Q: The target is a porin domain-containing protein from Ectothiorhodospiraceae.

Target sequence: MTALTLGLTTPLTAQAELEFNIGVFTDYIDHGESKSNNNAVVQGGMEYTLDTGLFLGVQMSTLGEDDDGEGQGQEVAPFIGYGFEVGETAFEFGYEYFYYSEIPGEKYEGEIFVAAEHGPLYGEVTYVTHAHDRDAEGDTVYLIGASHEFLPKTALFAEIGYDKPKEDDNATFWALGVTRSTQMGDISLTYASRNESDAQDLFVAGYSLSF

Starting minibinder sequence: MRLLLSRSGRGTNGAVLRLARRANADDPSRSPPTFSLTSSDDETVVEFSFRRAGVDRVLIVRIDRKTRAIELTVR

The predicted pose of the binder on its target:
């Protein structure tokens, strides 16, 4: 057995979890606006987590078409991070790199993230460190949310955030949604928007599976 | 509890996926899916075979390559 084989076959004293998801959503909403031009998307991801707190993975999404009917390709976002707990509060931080296969001038964007969760409450801050469009470097987003399971397998969530682009106006955004886990899969309905004069009121239905 | 699930999805879909993962975290029948992908000039088909709540299921996702239309079938 070689060093490569040991990396592949070594019995780990630390346990690792490999998790997958796939979903179909009627829109792709981020920060209260559509990333898919209101087109339905297929999303999927995988994540590898060690019991040391290290995690890494990839999230992917289709992006539909632009207003001219041209495909927007895919988003592929590998990530790596570290999670830990202090008391009853979970923290994580890391880096996520977004690749856009067919968006000219905006091929990539890399950001650091810091997040925390305490009971029903969670929050996140992201900061863009690297972007193909250099005007995006320094873009910052703050988000807080809460969730509550009000029936078995059925939960509400609400989020509010503040989008602080370095080279554009700031905006507040929000979302409110419900999820239900059934024998056939997980279903959701979400409302989202942002406080801009031309903002959409967005409604997204979703079906997803986690493995 | 980890916040790790926020990385599995982005935006509002991330919250949905996080809650779904929590709701299903202890399913004793859970296993990694098997899948196949078939692509032609007209469509891309992804088929997942998995087990959920003790039942074998198949999810079929069809994407029309021209219109980008998505069709989902679960059986």
């Amino acid at each position: 057995m070689t060093a490569l084989t040991l990396g592949l076959t070594t019995p780990l004293t630390a346990q690792a979890e490999l998790e997958f998801n796939i979903g179909v959503f009627t829109d792709y909403i981020d920060h209260g606006e559509s990333k898919s031009n209101n087109n339905a998307v297929v999303q999927g991801g995988m994540e590898y987590t060690l019991d040391t707190g290290l995690f890494l993975g990839v999230q992917m999404s289709t992006l539909g078409e632009d207003d001219d009917g041209e495909g927007q390709g895919q988003e592929v976002a590998p990530f790596i991070g570290y999670g830990f707990e202090v008391g009853e509060t979970a923290f994580e931080f890391g880096y996520e790199y977004f690749y856009y296969s067919e968006i000219p001038g905006e091929k990539y964007e890399g950001e650091i993230f810091v997040a925390a969760e305490h009971g029903p409450l969670y929050g996140e801050v992201t900061y863009v460190t690297h972007a193909h469009d250099r005007d995006a470097e320094g873009d910052t987003v703050y988000l807080i949310g809460a969730s509550h399971e009000f029936l078995p397998k059925t939960a509400l969530f609400a989020e509010i955030g503040y989008d602080k682009p370095k080279e554009d106006d700031n905006a507040t955004f929000w979302a409110l949604g419900v999820t239900r886990s059934t024998q056939m899969g997980d279903i959701s309905l979400t409302y989202a928007s942002r406080n801009e004069s031309d903002a959409q009121d967005l409604f997204v239905a979703g079906y997803s599976l986690s493995f | 509890m980890r916040l790790l699930l926020s990385r599995s999805g982005r935006g509002t879909n991330g919250a949905v996926l996080r809650l779904a993962r929590r709701a299903n975290a202890d399913d004793p029948s859970r296993s990694p899916p098997t899948f196949s992908l078939t692509s032609s000039d007209d469509e891309t088909v992804v088929e997942f075979s998995f087990r959920r709540a003790g039942v074998d299921r198949v999810l079929i996702v069809r994407i029309d390559r021209k219109t980008r239309a998505i069709e989902l079938t679960v059986r």

A: None of these binders has been made or tested; all structures and binding effects are predictions.

Q: With the starting design as the baseline, what do R7V and A20R do?

A: Predicted affinity is lower, so both are dropped. In the baseline, binder loop residue R7 forms salt bridges with target E96 and E124, while A20 in the binder's helix rests against target D186. Valine cannot form those bridges, and arginine may crowd the helix, but the variant has no reliable bound structure to show either effect.

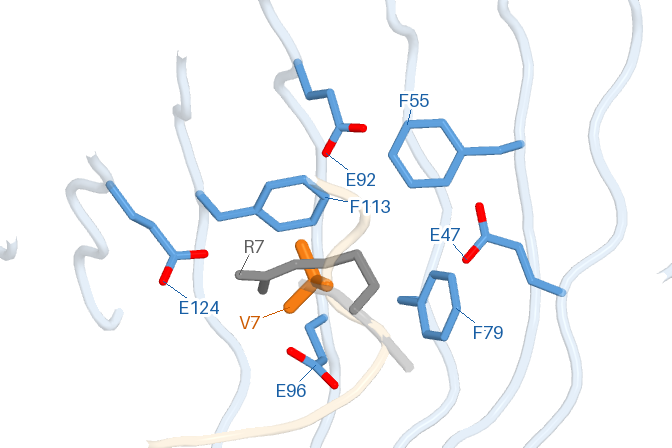
R7V near target F79, E96 and E124, with the old side chain gray, the new one orange and target residues blue. Here and below, any dashes link polar atoms that lie close in one sampled model; the text goes by what most predictions agree on, which may be fewer bonds.

Q: What about F50N with L72I?

A: This variant ranks worse and is set aside. Both positions lie on binder strands, F50 against target L209 and F211, and L72 against target V24 and Y207. The new arrangement is uncertain, though a small polar asparagine seems a poor substitute for a ring on such a hydrophobic patch.

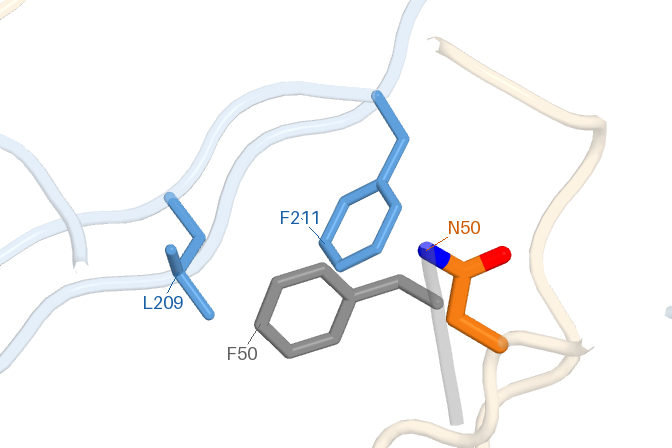
F50N beside target L209 and F211.

Q: And R7N with V61T?

A: Predicted binding is essentially unchanged, and the baseline stays. Binder N7 loses the salt bridges to target E96 and E124, while T61, on a binder strand, gains contact with target V24. Either those bridges matter little or other contacts compensate. This casts some suspicion on A20R in the earlier pair.

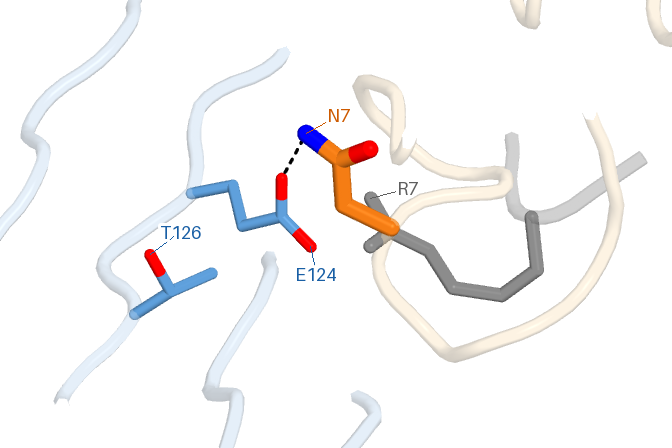
R7N near target E124 and T126, with the old binder overlaid on the new pose.

Q: How do G11K and V16Q fare?

A: They are expected to reduce affinity, so neither is kept. Binder V16 sits on the helix, nestled against target F25, F157, T179 and S188, whereas binder loop residue G11 only grazes target I29 and D30. The variant cannot be placed with confidence. Polar glutamine may suit the aromatic rings poorly, or the loop may need glycine's flexibility.

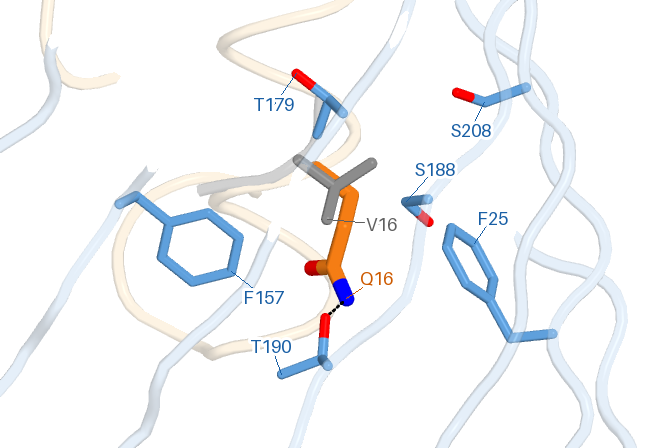
V16Q among target F25, F157, T179 and S188.

Q: What happens with S8T and A23K?

A: Predicted binding is reduced, leaving the baseline in place. Binder loop residue S8 hydrogen-bonds to target E47, and binder helix residue A23 makes a backbone hydrogen bond to target K153. A lysine so near K153 could be repelled, although that is conjecture without a dependable model of the complex.

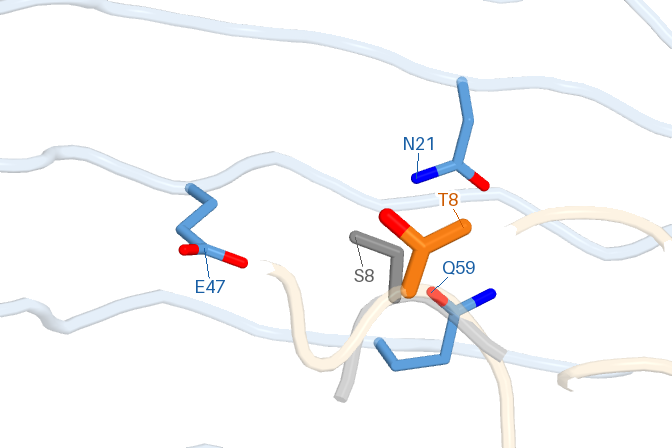
S8T near target N21, E47 and Q59.

Q: And S8I with A23L, at the same positions?

A: Predicted affinity is higher, and this becomes the baseline. Binder I8 trades its hydrogen bond for packing against target N21, G45, M46 and E47. Binder L23 keeps the backbone bond and adds contacts with target E149, K153, A155, T179 and S181. Leucine plausibly fills space that alanine leaves empty, without lysine's charge, though this variant cannot apportion the credit.

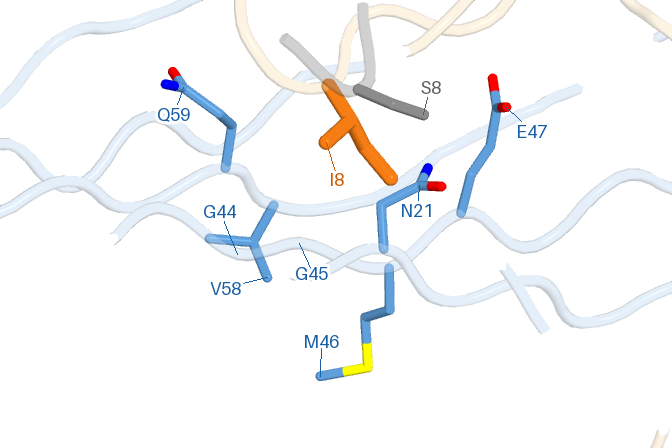
S8I beside target N21, G45, M46 and E47.

Q: What do P33L and R57Y do to that baseline?

A: They are predicted to impair binding and are discarded. In a binder loop, L33 touches target F20 and F211 just as proline does. On a binder strand, Y57 still meets target M184 but loses arginine's hydrogen bond to the backbone of target Q183. That loss, or a less rigid loop, may contribute; binder N13 also loses its bond to target I29.

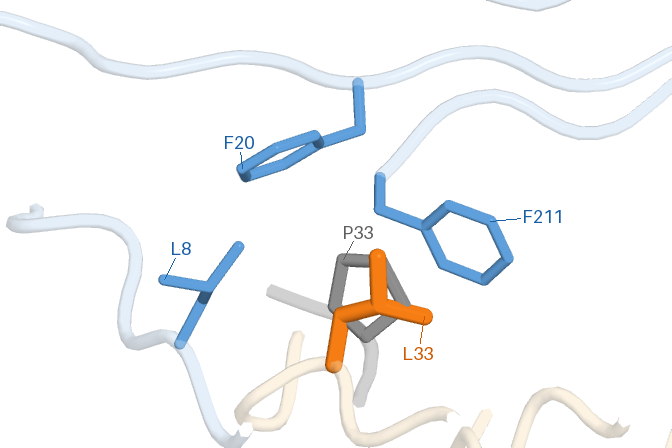
P33L near target L8, F20 and F211.

Q: What about R2V and R22H?

A: The variant ranks about the same and is not adopted. Binder loop position 2 gives up salt bridges to target E47 and E92, and helix position 22 gives up its bridge to target E117. These charge pairs appear dispensable, perhaps because water competes for them.

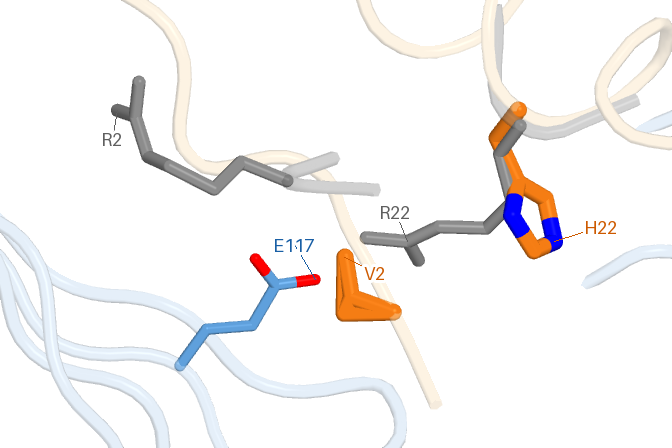
R2V and R22H with target E117, the old binder superimposed on the new pose.

Q: How does A20R do alongside R68G?

A: Predicted affinity is far lower, so the baseline holds. Binder A20 lies against target D186, and binder strand residue R68 against target E65; no trustworthy pose emerges after mutation. Both variants containing A20R rank worse, suggesting that arginine's bulk outweighs any attraction to D186, but neither isolates it.

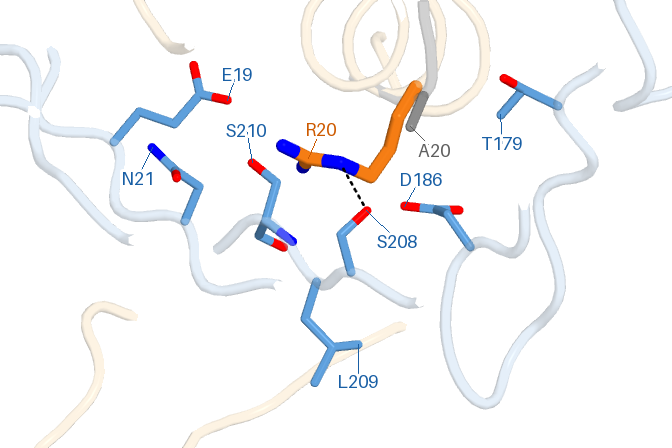
A20R near target E19, D186 and S208.

Q: And S31Y with F50H?

A: Predicted binding is sharply reduced, and both are rejected. Binder loop residue S31 only brushes target F211, whereas binder F50 leans on target L209 and F211. The bound geometry is again unresolved. Together with F50N, this hints that the patch needs a nonpolar partner, though the added tyrosine could also interfere.

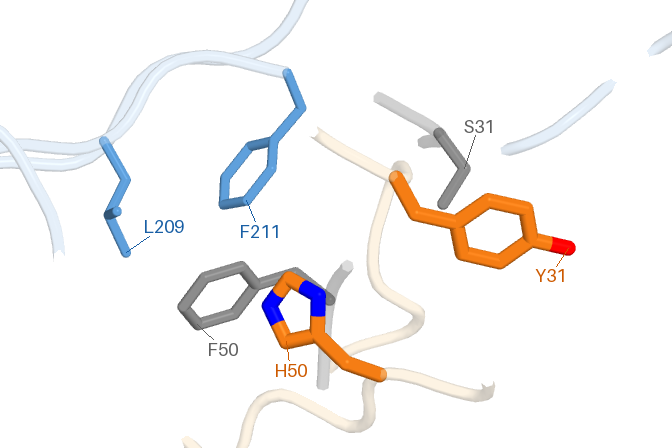
F50H and S31Y near target L209 and F211, with the variant overlaid on the earlier design's pose.

Q: What comes of I8S with V61I?

A: The pair is expected to enhance affinity and is carried forward. Back to serine, binder position 8 makes only faint contact with the target. Binder I61 now presses against target I22, V24 and V42, a hydrophobic patch that valine scarcely reaches. The extra carbon probably improves the fit, and isoleucine at position 8 is evidently not essential.

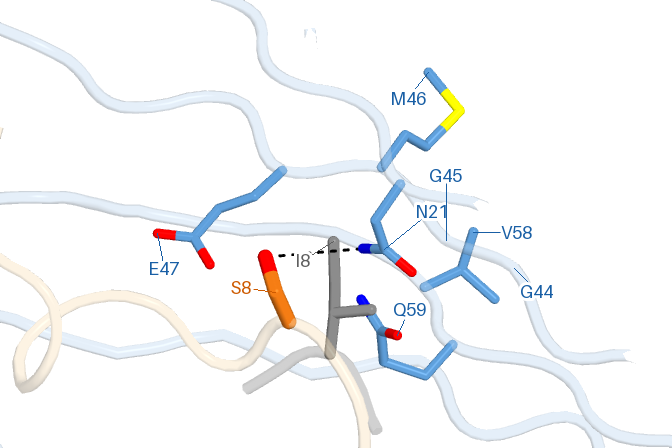
I8S near target N21, E47 and Q59.

Q: What about L17M and F48V?

A: Predicted binding is greatly improved, giving a new baseline. On the binder helix, L17 touches target F25, while M17 also reaches target N21 and S208. On a binder strand, V48 retains target I22 and adds F211. Flexible methionine may follow the surface better, and the smaller valine may let the strand settle closer, but their contributions cannot be separated.

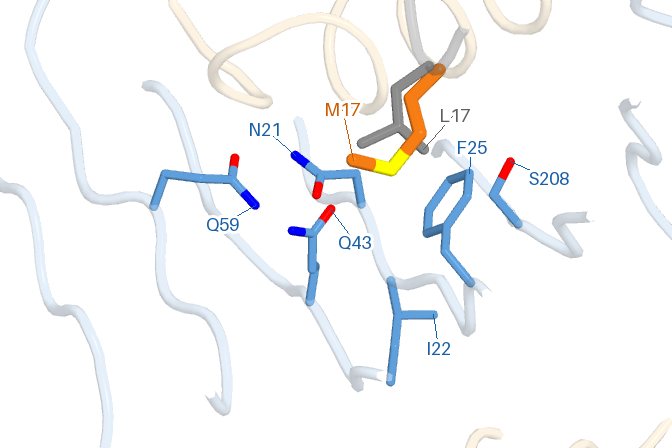
L17M among target N21, F25 and S208.

Q: How do R10H and L19H compare?

A: Predicted affinity is about level, so neither is retained. Binder H10 turns marginal loop contacts into packing with target Y28 and F98 and a hydrogen bond to target D30. Binder helix residue H19 keeps target F157 and bonds to target Y122, but leaves S147 and A155. The gains and losses may simply cancel.

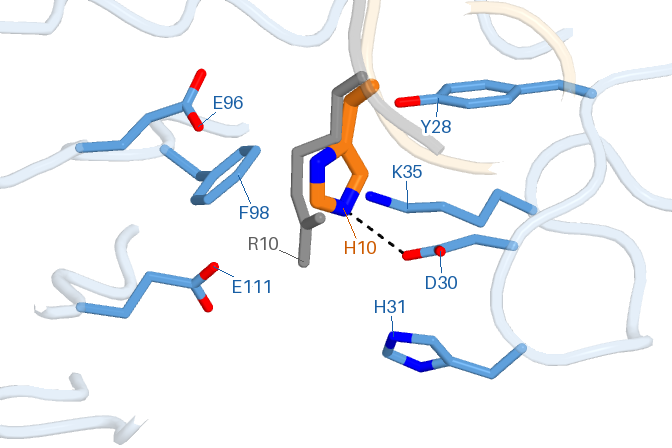
R10H near target Y28, D30 and F98.

Q: What do R52K and I70W do?

A: This variant ranks far worse and is dropped. Binder strand residue R52 forms a salt bridge with target D186 and a hydrogen bond to the backbone of target T182; lysine loses both. On another binder strand, W70 keeps target A40 but exchanges V41 and V42 for V24. The lost polar bonds or tryptophan's bulk could be responsible.

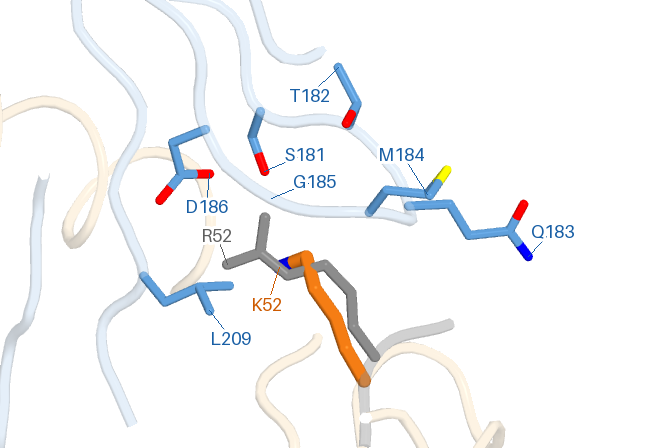
R52K beside target T182, Q183 and D186.

Q: And R52K paired with L37W?

A: They are predicted to impair binding severely, so the baseline stands. Binder K52 keeps the bridge to target D186 this time, yet again misses the T182 backbone. Binder strand position 37 loses its backbone pairing with target L4. The shared mutation suggests that charge alone cannot replace arginine's branched hydrogen-bonding group, although both partner mutations could do harm themselves.

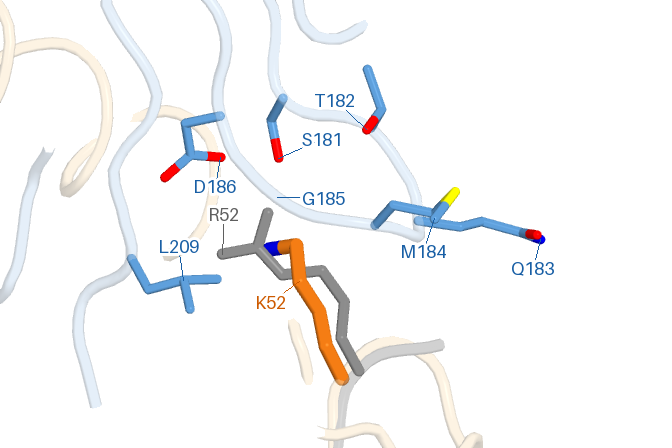
R52K with target T182, G185 and D186.

Q: What about L23F and L72A?

A: Predicted binding is roughly unchanged, and neither is taken up. Binder F23 covers much the same target surface as leucine, including E149 and A155, but lacks the backbone bond to K153. Binder A72 touches target V24 in place of Y207. Both sites seem to tolerate a different nonpolar size, at least in combination.

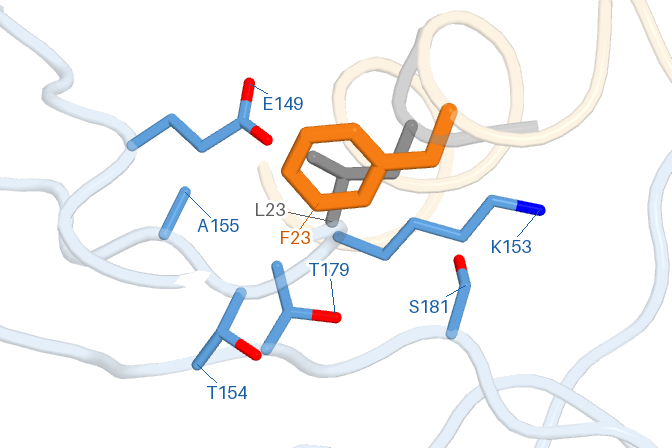
L23F among target E149, K153, T154 and A155.

Q: Which design ranks best overall?

A: The one carrying L17M, A23L, F48V and V61I, with serine restored at position 8. Its predicted affinity is far higher than the starting design's, and its interface is modelled with confidence.

Final sequence: MRLLLSRSGRGTNGAVMRLARRLNADDPSRSPPTFSLTSSDDETVVEVSFRRAGVDRVLIIRIDRKTRAIELTVR

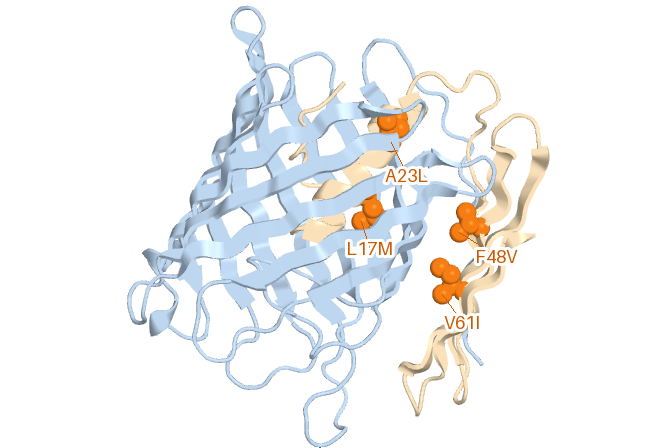
The final complex, with the target pale blue, the binder pale orange and side chains that differ from the start as orange spheres.

Q: So what does this target want from a binder?

A: The predictions favor well-fitted nonpolar side chains against the target's strands. On the binder helix, that means V16 and M17 around target F25, a small residue at position 20, and leucine or perhaps phenylalanine at 23. On the binder strands, it means V48, F50 and I61 across target I22, V24, V42, L209 and F211.

They also favor keeping bonds to the target's backbone: binder R52 to T182, R57 to Q183, and L37 to L4. The salt bridges from binder positions 2, 7 and 22 look more negotiable. Because the mutations come in pairs, the cautions are inferences: avoid polar residues at binder positions 16 and 50, long positive side chains at 20 and 23, lysine at 52, and tryptophan at 37 or 70.